# Designing a nanobody against an Ignavibacteria sorting-domain protein

The target is a secretion system C-terminal sorting domain-containing protein from Ignavibacteria: MDGDLESVTSAEVSCGTNATNKRNPGIEQIEPLEYSLENNYPNPFNPSTSISYSIREMGLVTLKIFDVLGREVSVLVNEMKEPGKYSINFDASKLSSGVYIYYINAGNFTSSKKMILTK

The starting nanobody, numbered sequentially like the target: QVQLQESGGGLVQAGGSLRLSCAASGTPLSINSMGWYRQAPGKERELVAGIFAGGDTFYADSVKGRFTISRDNAKNTVYLQMNSLKPEDTAVYYCAVAPRDGPPTRGYYDYWGQGTQVTVSS

All structures and binding effects described here are computed, not measured.

## Y to F at position 108

Problem: Should Y to F at position 108 of the binder be avoided?

Solution: No, it boosts predicted binding and becomes the baseline. Both rings pack from CDR3 against target F66 and Y103, and binder P103 gains contact with target I101. This aromatic patch apparently has no use for the hydroxyl.

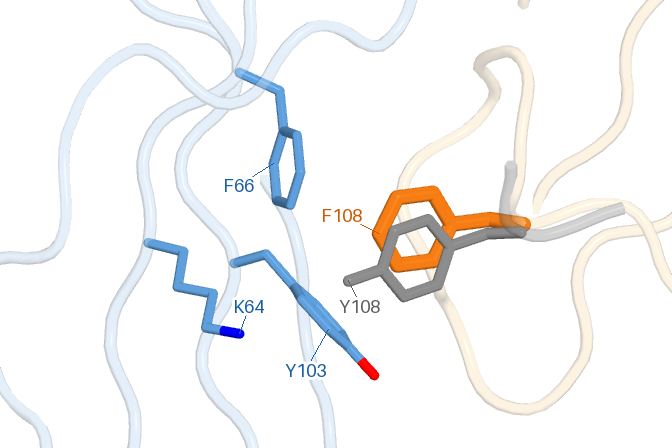
Y to F at position 108 near target K64, F66 and Y103, with the old side chain gray, the new one orange and target residues blue. Only one of the repeated predictions is pictured each time, with dashes for its possible hydrogen bonds; the text counts only contacts that most of the models share.

## R to L at position 100

Problem: What does R to L at position 100 do to the strength of the complex?

Solution: It weakens the modelled complex greatly, leaving no reliable pose. In the baseline, this CDR3 arginine hydrogen-bonds to the backbone of target N108, while its own backbone bonds to target T110. A branched, greasy side chain may suit these polar surroundings poorly.

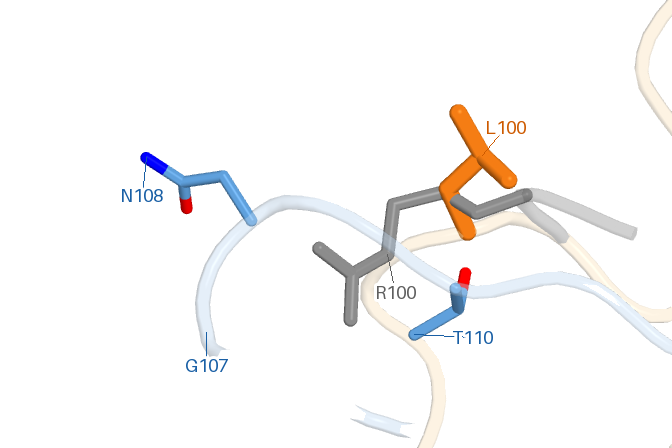
R to L at position 100, overlaid on the baseline pose, with target G107, N108 and T110.

## T to L at position 57

Problem: How does T to L at position 57 compare with the baseline?

Solution: It probably underperforms badly, as no convincing complex is predicted. T57, in CDR2, hydrogen-bonds to target K114 through its backbone. Leucine has the same backbone, so the contacts do not explain the loss.

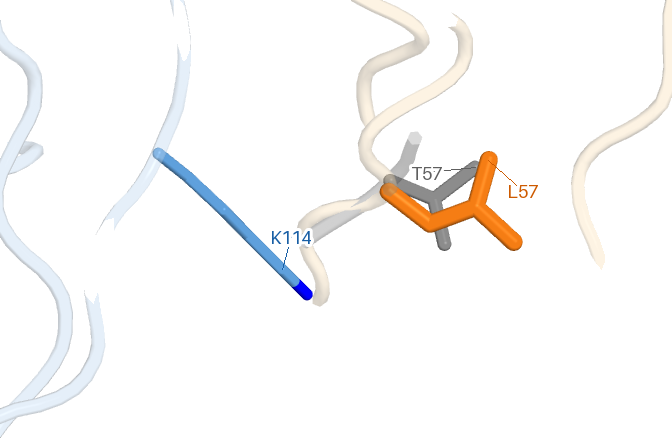
T to L at position 57, overlaid on the baseline pose, with target K114.

## T to A at position 105

Problem: Does T to A at position 105 gain or lose affinity?

Solution: It loses predicted affinity. In CDR3, T105 hydrogen-bonds to the backbone of target V68 and G70 and rests against G70 and I101. Alanine only grazes G70, and binder D101 also loses a bond to the target S112 backbone. Threonine's hydroxyl likely fastens the binder to this target loop.

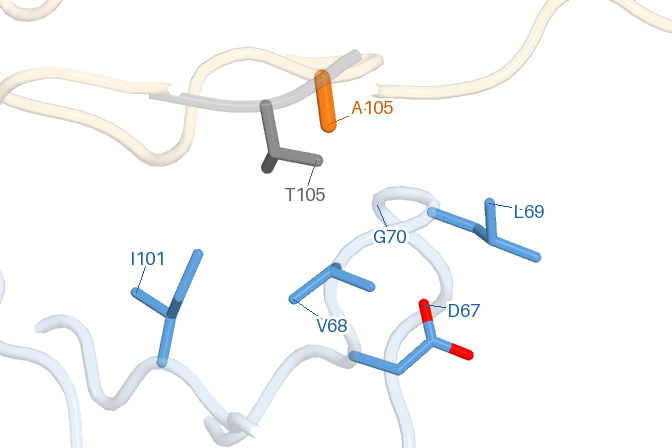
T to A at position 105, with target D67, V68, L69, G70 and I101.

## T to I at position 57, D to N at 101, P to V at 104

Problem: Do these mutations leave binding increased, decreased or unchanged?

Solution: Sharply decreased in the prediction, with no dependable pose. In the baseline, T57 bonds to target K114, D101 in CDR3 hydrogen-bonds to target S111 and S112, and P104 brushes target I101 and S112. Altered hydrogen bonding or a looser loop could be responsible, but no single mutation can be blamed.

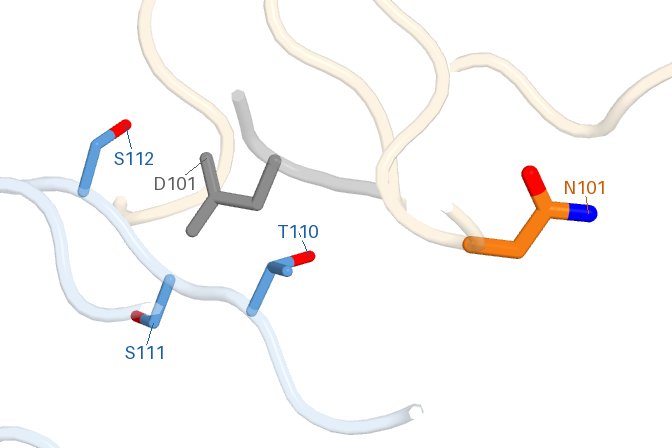
D to N at position 101, overlaid on the baseline pose, with target T110, S111 and S112.

## R to Y at position 100, R to L at 106, F to W at 108

Problem: Should we consider this design a downgrade?

Solution: Yes, a steep predicted downgrade, without a credible pose. Baseline R106 hardly reaches target L69 and G70. Tyrosine may fit poorly beside target N108 and T110, or tryptophan may crowd target F66 and Y103; we cannot separate these CDR3 effects.

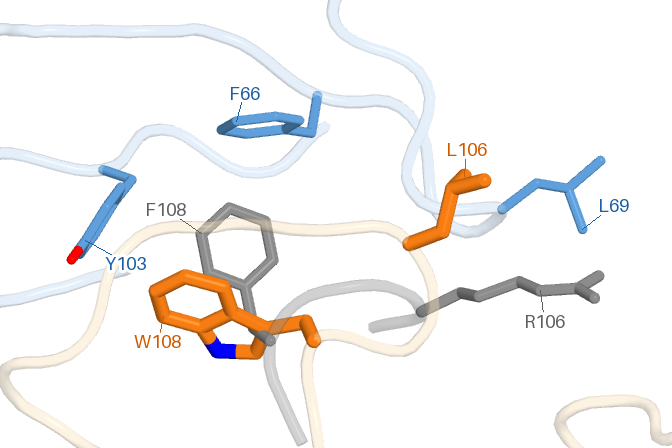
F to W at position 108 and R to L at 106, overlaid on the baseline pose, with target F66, L69 and Y103.

## P to S at position 103

Problem: Is P to S at position 103 a mutation to avoid?

Solution: Yes, predicted binding drops steeply and the pose becomes uncertain. The binder's proline nestles among target F66, I101, Y103 and S112. Serine offers less nonpolar surface and more flexibility, probably costing both packing and CDR3 shape.

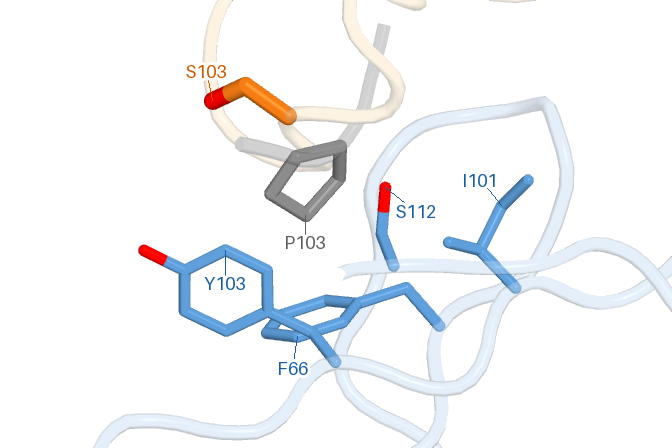
P to S at position 103, with target F66, I101, Y103 and S112.

## F to I at position 52, D to Y at 101, R to F at 106

Problem: What do these mutations do to the complex?

Solution: They are predicted to weaken it severely, and no trustworthy pose emerges. Baseline F52, in CDR2, lies against target I101, S112, K113 and K114. Losing that ring, or putting a bulky one beside target S111 and S112, could be costly. The part played by position 106 is unknown.

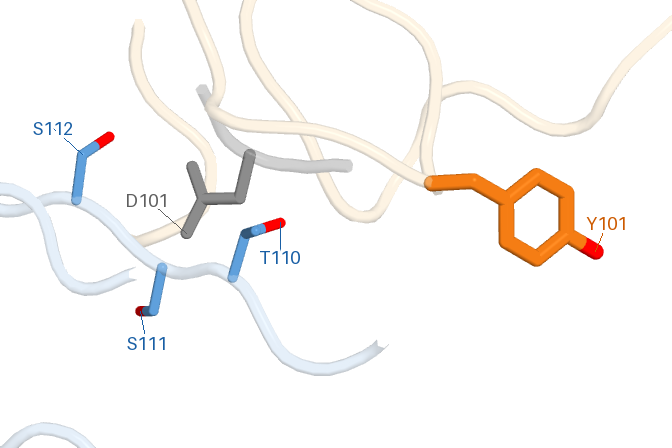
D to Y at position 101, overlaid on the baseline pose, with target T110, S111 and S112.

## F to E at position 52, F to K at 58, D to N at 101

Problem: How does this design fare against the baseline?

Solution: It probably falls far short, with no settled pose. Binder F52 and F58 both cover target I101, and F58, also in CDR2, touches target V68. Charges on this hydrophobic surface are a plausible cause, although position 101 changes too.

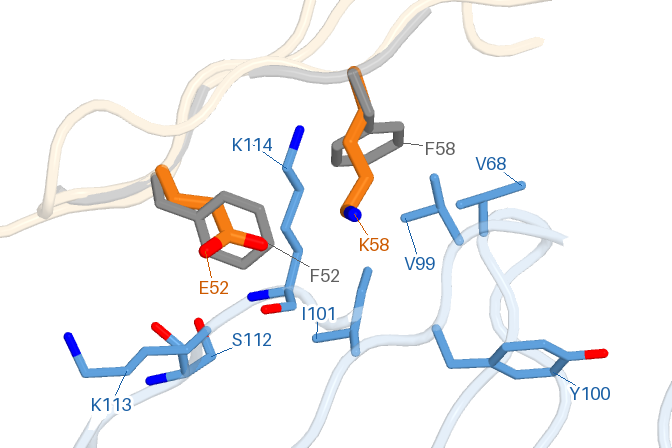
F to E at position 52 and F to K at 58, overlaid on the baseline pose, with target V68, V99, Y100, I101, S112, K113 and K114.

## D to N at position 56, R to D at 100, F to K at 108

Problem: Is affinity gained or lost here?

Solution: Much predicted affinity is lost, along with any clear pose. Asparagine cannot keep the salt bridge from D56, in CDR2, to target K114. The charge at binder position 100 reverses, and lysine replaces the ring beside target F66 and Y103. Any of these could contribute.

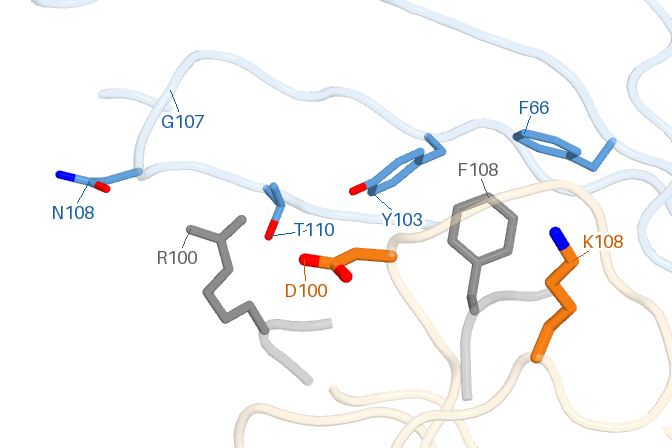
R to D at position 100 and F to K at 108, overlaid on the baseline pose, with target F66, Y103, G107, N108 and T110.

## D to W at position 56

Problem: Does D to W at position 56 increase binding, decrease it or leave it unchanged?

Solution: It greatly decreases predicted binding, and the binder finds no definite placement. Aspartate lies against target K114 and pairs with its charge. Tryptophan is neutral and perhaps too large for this spot.

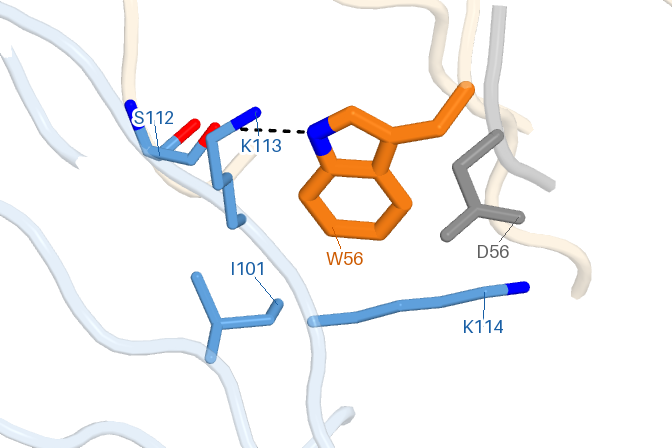
D to W at position 56, with target I101, S112, K113 and K114.

## G to R at position 102

Problem: Is G to R at position 102 a downgrade?

Solution: No, it is a large predicted upgrade and becomes the baseline. The CDR3 glycine makes a backbone hydrogen bond to target S112, whereas arginine packs against target Y103 and T110. Its long side chain seems to cover unused surface, outweighing that bond and binder P103's lost contact with target F66.

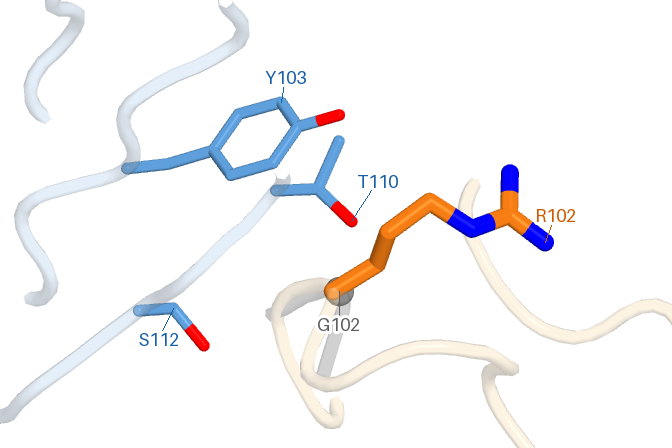
G to R at position 102, with target Y103, T110 and S112.

## F to L at position 52

Problem: Should we avoid F to L at position 52?

Solution: Yes, predicted binding falls steeply. Leucine keeps contact with target S112 and K113 but loses I101 and K114. Binder D56 gains a hydrogen bond to the target K114 backbone, yet binder R100 loses one to target N108, and binder D101 loses bonds to target S111 and S112. Hydrophobicity alone seems insufficient without the ring's breadth.

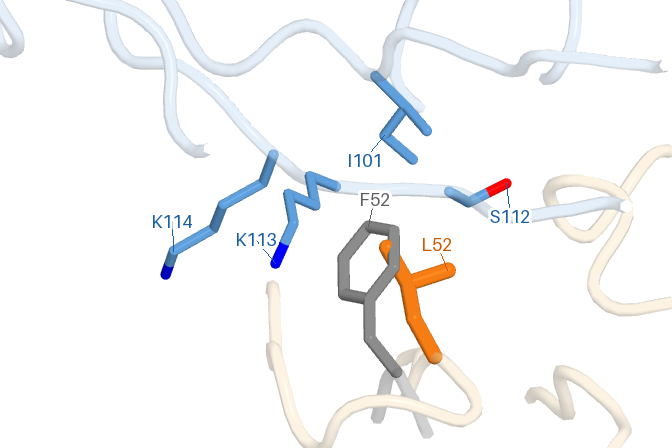
F to L at position 52, with target I101, S112, K113 and K114.

## F to N at position 52, D to S at 56, R to Y at 102

Problem: What happens to the strength of this complex?

Solution: It is predicted to fall drastically, with no reliable pose. All three original side chains pack against the target: F52 across I101 and the S112 strand, D56 on K114, and R102 on Y103 and T110. Losing the ring is a likely contributor, but is not isolated here.

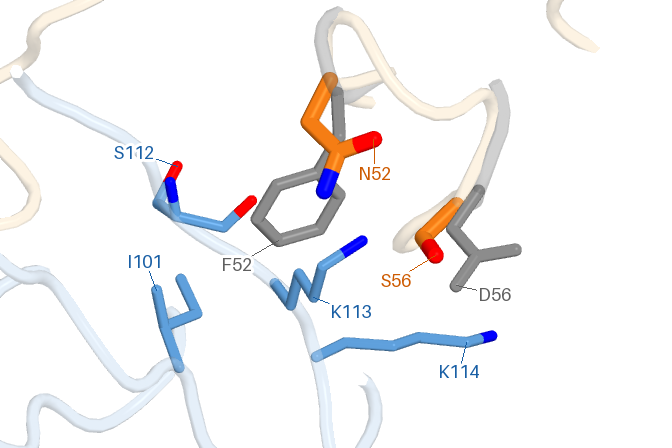
F to N at position 52 and D to S at 56, overlaid on the baseline pose, with target I101, S112, K113 and K114.

## A to R at position 53, R to G at 100, D to G at 101

Problem: How does this design compare with the baseline?

Solution: It probably outperforms it, and is carried forward. In CDR2, A53 has no lasting target contact, while R53 hydrogen-bonds to the target T110 backbone. Binder G100 gives up the bonds to target N108 and T110, only skimming T110. Binder G101 loses target S111 but bonds through its backbone to T110 and S112, and framework L47 gains contact with target L69. The glycines may let CDR3 settle against the strand, though credit belongs to the trio.

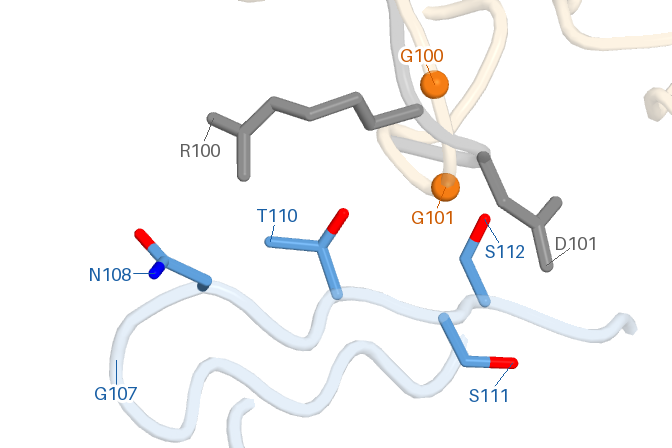
D to G at position 101 and R to G at 100, with target G107, N108, T110, S111 and S112.

## What this target wants

The best design carries R53, G100, G101, R102 and F108, and is predicted to bind far better than the start, with a confidently modelled interface: QVQLQESGGGLVQAGGSLRLSCAASGTPLSINSMGWYRQAPGKERELVAGIFRGGDTFYADSVKGRFTISRDNAKNTVYLQMNSLKPEDTAVYYCAVAPGGRPPTRGFYDYWGQGTQVTVSS

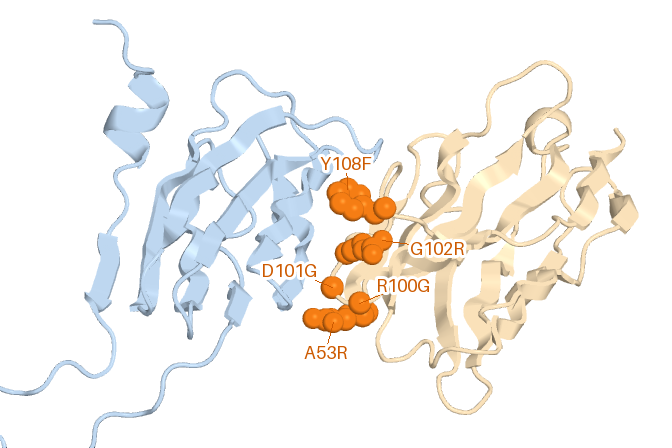
The final complex, with the target pale blue, the binder pale orange and side chains that differ from the start as orange spheres.

The predictions favor nonpolar cover for target F66, V68, L69, I101 and Y103, supplied by binder L47, F52, F58, P103 and F108. They also favor hydrogen bonds to the target strand from T110 to K114, made by R53 and the backbones of T57 and G101. Binder T105 ties down the neighboring target loop, and D56 sits against target K114.

Arginine at binder position 102 gives a large predicted gain, although its packing is not among the final design's main contacts. Positions 100 and 101 can do without side chains, at least alongside R53.

The predictions argue against shrinking F52, P103 or T105, and against tryptophan at 56 or leucine at 57 or 100. Charges facing the hydrophobic patch also look unfavorable, though they appear only in combination with other mutations.